Mutations in a nanobody designed against a hydrogenase maturation protease

The target is a hydrogenase maturation protease from Nitriliruptor sp.

Target sequence: MTTLVLGVGHPDRGDDAAGAMVARALEDTEGVVVRIVSGDPSSILTDPLWDSAERVVLIDTVHTGRRPGTVHRWSGQRLLEHLPATGGGTHDLGVATTLHLAAALDRLPDDLTIIGIEGVCFEVGHPPCRPVRHAAAMVAAALAREIGDPEPDDVLQVAIRIVDLEVGVDSEERGDVRLGES

Starting nanobody, numbered sequentially along the chain: EVQLVESGGGLVQPGGSLRLSCAASGFTVSYYGMAWFRQAPGKEREGVSGINTQFGAAYYADSVKGRFTISSDNAKNTVYLQMNSLRPEDTAVYYCARSDVWFGDWDDPDNIDYWGKGTLVTVSS

All structures and changes in binding described here are predicted rather than measured.

The first variant combines p.Asp100Asn and p.Phe103Val in the nanobody's CDR3. Asp100 only grazes the target strand from Val71 to Arg73, while Phe103 pairs its backbone with target Val71 and packs against that residue, Met138 and Val139. The pair merits a look, as it is predicted to improve binding, and it becomes the current lead. Asn100 now pairs its backbone with target Arg73 and rests on Trp74, while Val103 keeps the old contacts except Val139. Longer pairing along the strand may explain the gain, though neither mutation can be credited alone.

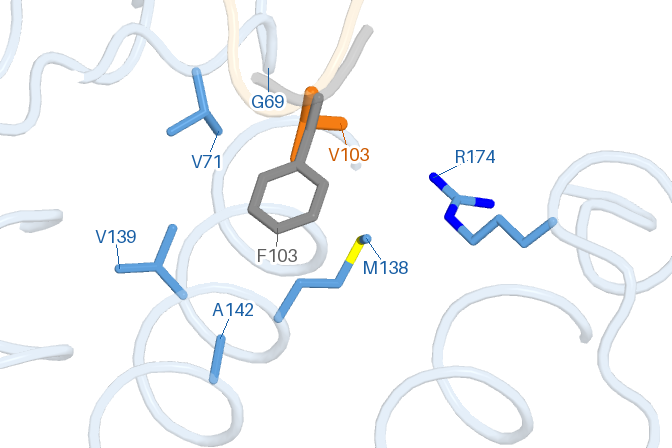
Close-up of p.Phe103Val, with the old side chain gray, the new one orange and target residues, including Val71, Met138 and Val139, blue. The close-ups each come from a single predicted structure, whose polar contacts are dashed; only those that persist from model to model count as bonds in the text.

Next, p.Arg98Pro replaces a CDR3 arginine that hydrogen-bonds to the backbone and side chain of target Ser75. The computed call is much worse. No reliable binding arrangement emerges. Proline cannot supply those bonds and may also distort the base of the loop.

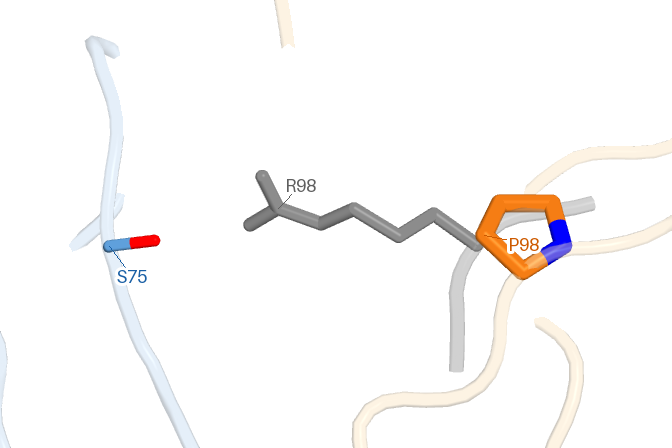
Close-up of p.Arg98Pro with target Ser75.

The mutation p.Asn111Asp alters a CDR3 residue that hydrogen-bonds to Arg66 in a target loop. The modelled complex binds far more tightly than the current lead, and the mutation is kept. Asp111 forms a salt bridge with Arg66, although nanobody Tyr114 loses a bond to target Ser75. Adding a complementary charge with almost no change in shape is the likely advantage.

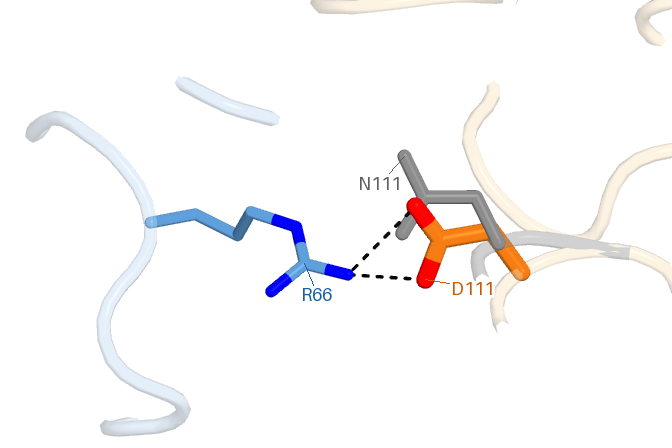
Close-up of p.Asn111Asp with target Arg66.

In CDR3, p.Asp105Trp and p.Asp108Ala replace residues that form salt bridges with target Arg67 and Arg66, respectively. In the prediction, the pair appears severely detrimental to binding. Both new residues merely brush Arg66, and nanobody Tyr114 loses bonds to target Gln77 and Arg78. Neutral side chains probably serve this positively charged loop poorly.

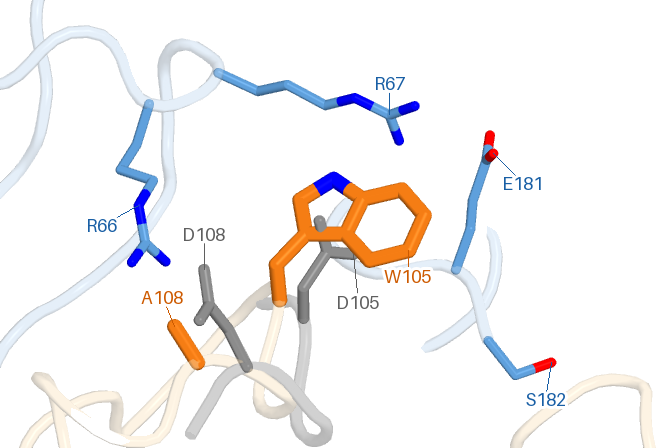
Close-up of p.Asp105Trp and p.Asp108Ala with target Arg66 and Arg67.

Another CDR3 variant joins p.Asp105Met with p.Tyr114Phe. Asp105 pairs with target Arg67, and Tyr114 packs against and hydrogen-bonds to target Gln77 and Arg78. Relative to the current lead, the expected outcome is a large loss. Met105 finds no steady partner, Phe114 scarcely reaches Arg78, and nanobody Arg98 releases target Ser75. Removing a charge and a hydroxyl together plausibly loosens the hold on both target loops.

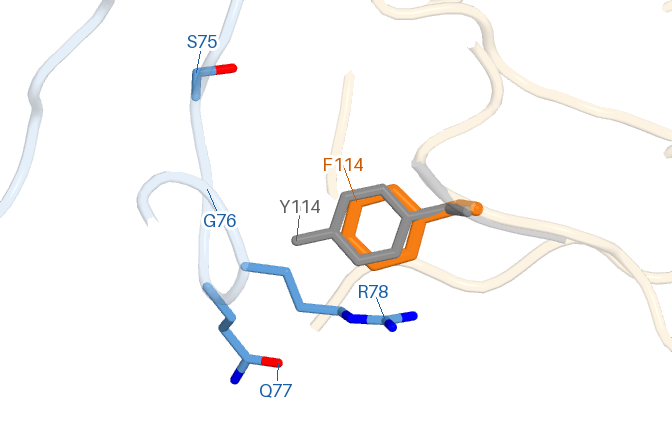
Close-up of p.Tyr114Phe with target Ser75, Gln77 and Arg78.

The mutations p.Val103Phe and p.Asp111Tyr replace the valine lying against target Val71 and Met138 and the aspartate paired with target Arg66. The predicted classification is strongly affinity-reducing. The model cannot place the nanobody with confidence. Since the starting design accommodates Phe103, suspicion falls more on exchanging a salt bridge for a bulky ring at 111, but this remains an inference.

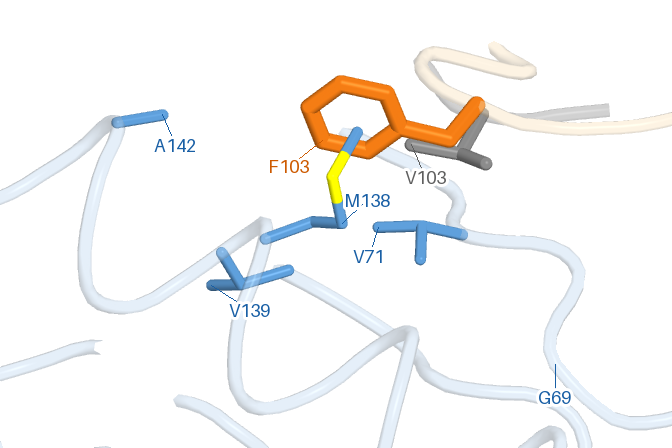
Close-up of p.Val103Phe with target Val71, Met138 and Val139.

In CDR2, p.Ala57Lys changes a residue with no steady target contact. It deserves attention because it is predicted to impair binding. Lys57 likewise has no steady partner. Elsewhere, nanobody Gln54 gains packing on target Ala142 and Tyr114 loosens its hold on target Gln77. The contacts offer no direct explanation.

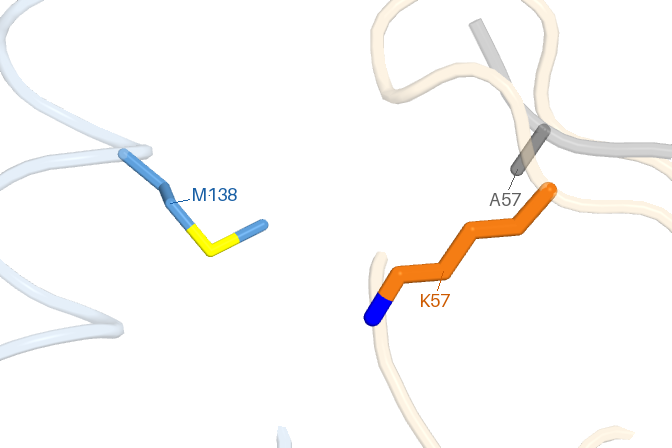
Close-up of p.Ala57Lys with target Met138.

The next variant pairs p.Tyr32Trp in CDR1 with p.Asn100Tyr in CDR3. Tyr32 packs on target Arg73 and hydrogen-bonds to Ser75, while Asn100 pairs with the backbone of target Arg73 and touches Trp74. The modelled verdict is much worse. The larger rings touch more of the target, Trp32 adding Trp74 and Tyr100 adding His82. However, position 32 loses its hydrogen bond, and nanobody Arg98 and Tyr114 lose bonds to target Ser75 and Gln77. Extra bulk seems to disturb polar contacts that packing cannot replace.

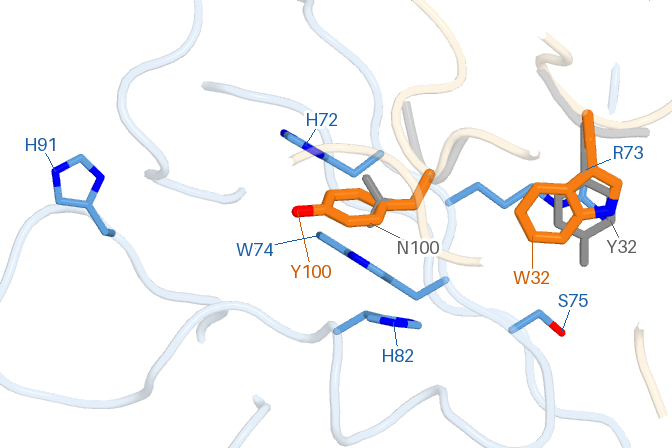
Close-up of p.Asn100Tyr and p.Tyr32Trp with target Arg73, Trp74, Ser75 and His82.

With p.Phe55Leu and p.Arg98Tyr, the changes fall on a CDR2 ring that packs on Met138 and Ala142 of a target helix and on the arginine bonded to target Ser75. The complex is predicted to bind far less tightly than the current lead. No dependable pose is found. Losing Arg98 may suffice, as with proline, so leucine cannot be judged separately.

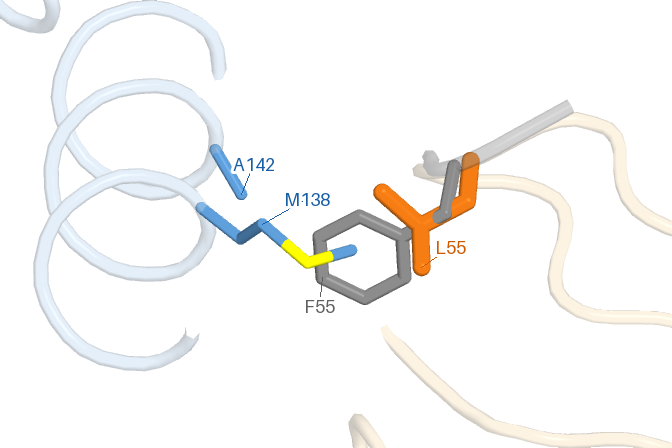
Close-up of p.Phe55Leu, laid onto the earlier design's pose, with target Met138 and Ala142.

The mutations p.Phe55Arg and p.Arg98Phe swap those same nanobody residues, the ring on the target helix and the arginine at target Ser75. The swap appears highly detrimental to predicted binding. Again the nanobody's placement is uncertain. Presumably a charge suits the nonpolar helix patch poorly, and phenylalanine cannot replace the arginine's hydrogen bonds.

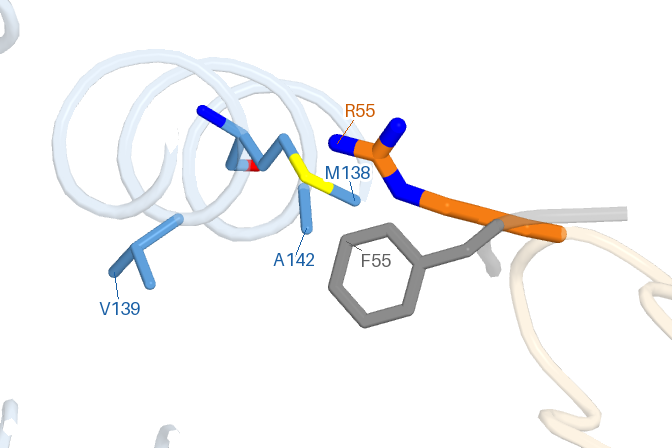
Close-up of p.Phe55Arg, laid onto the earlier design's pose, with target Met138, Val139 and Ala142.

Next come p.Tyr31Asn in CDR1 and p.Tyr114Trp in CDR3. Tyr31 packs on target Glu146 and bonds through its backbone to Arg73, while Tyr114 holds target Gln77 and Arg78. Against the current lead, the computed outcome is a loss. Asn31 packs on Arg73 and hydrogen-bonds to Glu146, but Trp114 only skims Arg78, and nanobody Arg98 lets go of target Ser75. The resemblance to the Phe114 variant suggests that this loop needs tyrosine's hydroxyl as well as a ring.

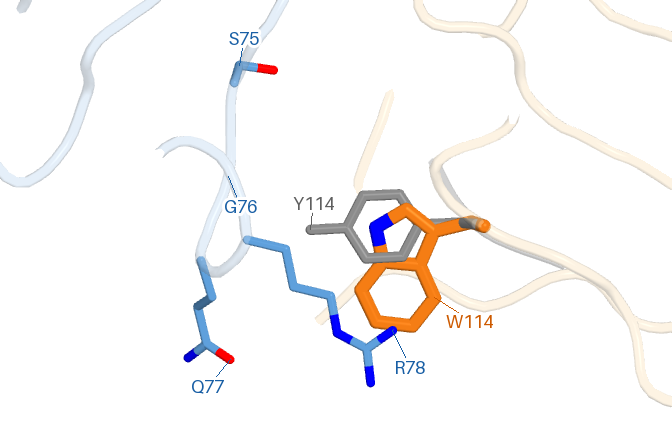
Close-up of p.Tyr114Trp with target Ser75, Gln77 and Arg78.

In CDR3, p.Ser99Thr and p.Val103Ile each add a carbon. Ser99 has no steady target contact, while Val103 pairs with target Val71 and packs on it and Met138. The variant is classed as affinity-enhancing by prediction and becomes the current lead. Both positions keep their contact patterns, and nanobody Asn100 gains a hydrogen bond to target His72. Isoleucine may fill the nonpolar site better, or threonine may steady the loop; their effects are not separated.

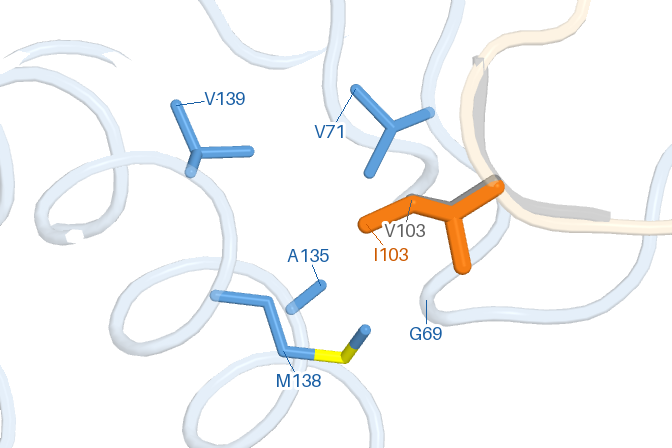
Close-up of p.Val103Ile with target Val71, Ala135, Met138 and Val139.

In CDR2, p.Gln54Leu and p.Phe55Met replace a residue whose backbone bonds to target Arg145 and the ring on target Met138 and Ala142. The pair is of interest because it weakens modelled binding. Leu54 packs on Ala142 and Arg145 without the hydrogen bond, Met55 keeps the ring's partners, and nanobody Asn100 loses its bond to target His72. A flexible methionine may cover the helix less well, and the lost bonds may add to the cost.

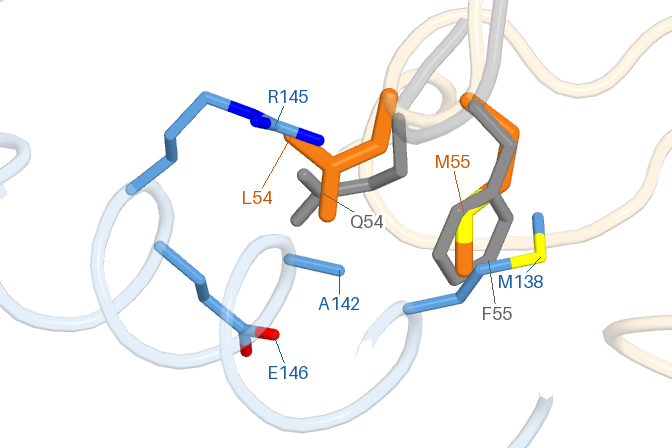
Close-up of p.Gln54Leu and p.Phe55Met, with the old binder laid onto the new pose, beside target Met138, Ala142 and Arg145.

The following variant carries p.Tyr31Arg and p.Trp102Ile. Tyr31 contacts target Arg73 and Glu146. Trp102, in CDR3, pairs its backbone with target Val71 and packs on Val71, Arg73, Ile115, Val139 and Ala142. The predicted call is no real difference, and the current lead stays. Arg31 forms a salt bridge with Glu146 but sits near the like charges of target Arg55 and Arg73. Ile102 keeps the backbone pairing but packs only on Val71 and Arg73. Gains and losses may cancel, or the tryptophan's wider reach may be dispensable.

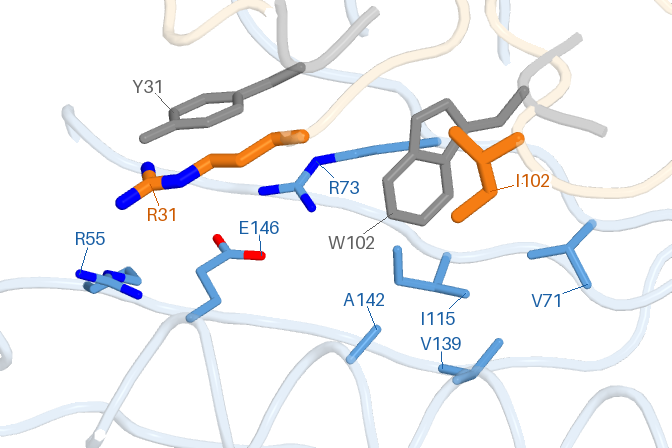
Close-up of p.Trp102Ile and p.Tyr31Arg with target Arg55, Val71, Arg73, Ile115 and Glu146.

The pair p.Asn100Tyr and p.Asp105Ile replaces the asparagine bonded to target His72 and Arg73 and the aspartate paired with target Arg67. This complex is expected to bind much more weakly than the current lead. Tyr100 keeps the backbone pairing and reaches target His82 but loses the His72 bond, while Ile105 hardly meets Arg67. Nanobody Arg98 and Tyr114 also lose bonds. Nonpolar bulk again seems a poor substitute for matched polar groups.

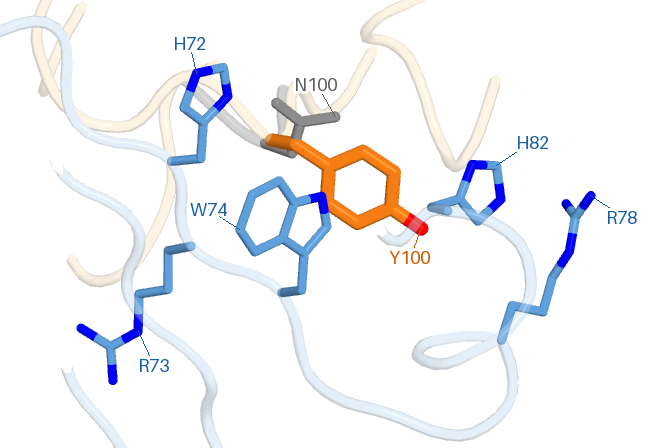
Close-up of p.Asn100Tyr with target His72, Arg73, Trp74 and His82.

With p.Ile103Asp and p.Asp111Glu, the mutations affect the isoleucine against target Val71 and Met138 and the aspartate paired with target Arg66. In the model they appear very harmful to binding. Glu111 preserves the salt bridge, whereas Asp103 keeps its Val71 contacts but loses Met138. Nanobody Phe55 also slips off target Ala142, and Asn100 releases target His72. A charge in a nonpolar site is the likelier cause.

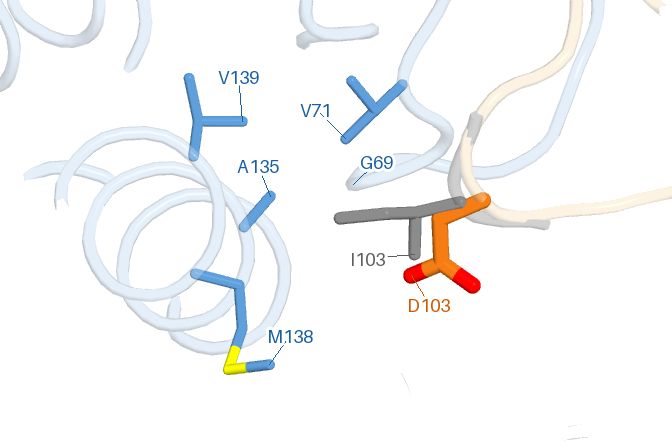
Close-up of p.Ile103Asp with target Val71, Met138 and Val139.

The mutations p.Arg98Ser and p.Trp102Glu replace the arginine bonded to the backbone of target Ser75 and the tryptophan lying between the target's strand and helix. Compared with the current lead, the predicted outcome is a heavy loss. No trustworthy pose results. Serine is probably too short to stand in for arginine, and glutamate would bring a charge among largely nonpolar residues.

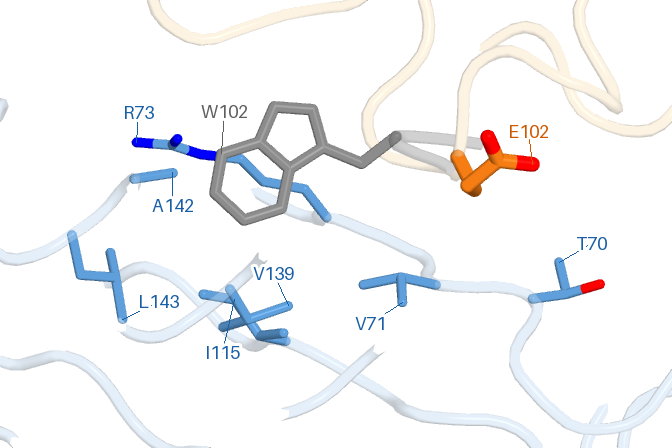
Close-up of p.Trp102Glu, laid onto the earlier design's pose, with target Val71, Arg73, Ile115, Val139 and Ala142.

The best design overall carries p.Ser99Thr, p.Asp100Asn, p.Phe103Ile and p.Asn111Asp. It has a confidently modelled interface and is predicted to bind far better than the start.

Final nanobody: EVQLVESGGGLVQPGGSLRLSCAASGFTVSYYGMAWFRQAPGKEREGVSGINTQFGAAYYADSVKGRFTISSDNAKNTVYLQMNSLRPEDTAVYYCARTNVWIGDWDDPDDIDYWGKGTLVTVSS

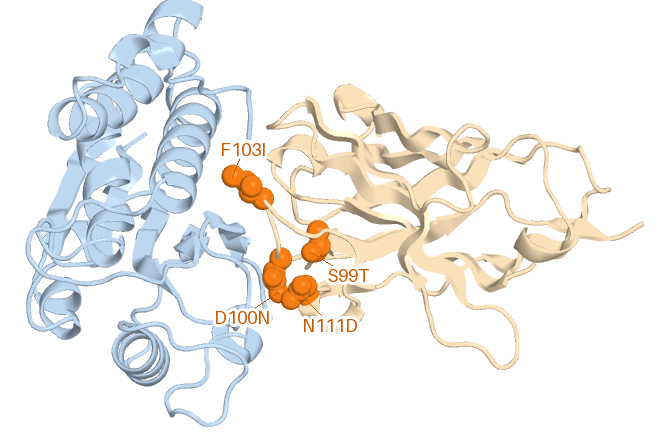
The whole final complex, with the target pale blue, the nanobody pale orange and side chains that differ from the start as orange spheres.

The predictions favor a CDR3 that pairs its backbone with the target strand at Val71 and Arg73, through nanobody positions 100, 102 and 103. They favor a compact, polar asparagine at 100 and nonpolar side chains at 102 and 103, with isoleucine at 103 and some latitude in size at 102. Nanobody Phe55 covers the neighboring target helix at Met138 and Ala142.

Around this core, the predictions favor aspartates at nanobody positions 105, 108 and 111, facing target Arg66 and Arg67, with the clearest evidence at 111. They also favor keeping nanobody Tyr32, Arg98 and Tyr114 to hydrogen-bond with the target loop from Ser75 to Arg78. Although most mutations come in pairs, limiting what can be assigned to each, the pattern argues against replacing Arg98, removing the aspartates' charges, putting charges at 55, 102 or 103, or trading hydrogen bonds for larger rings.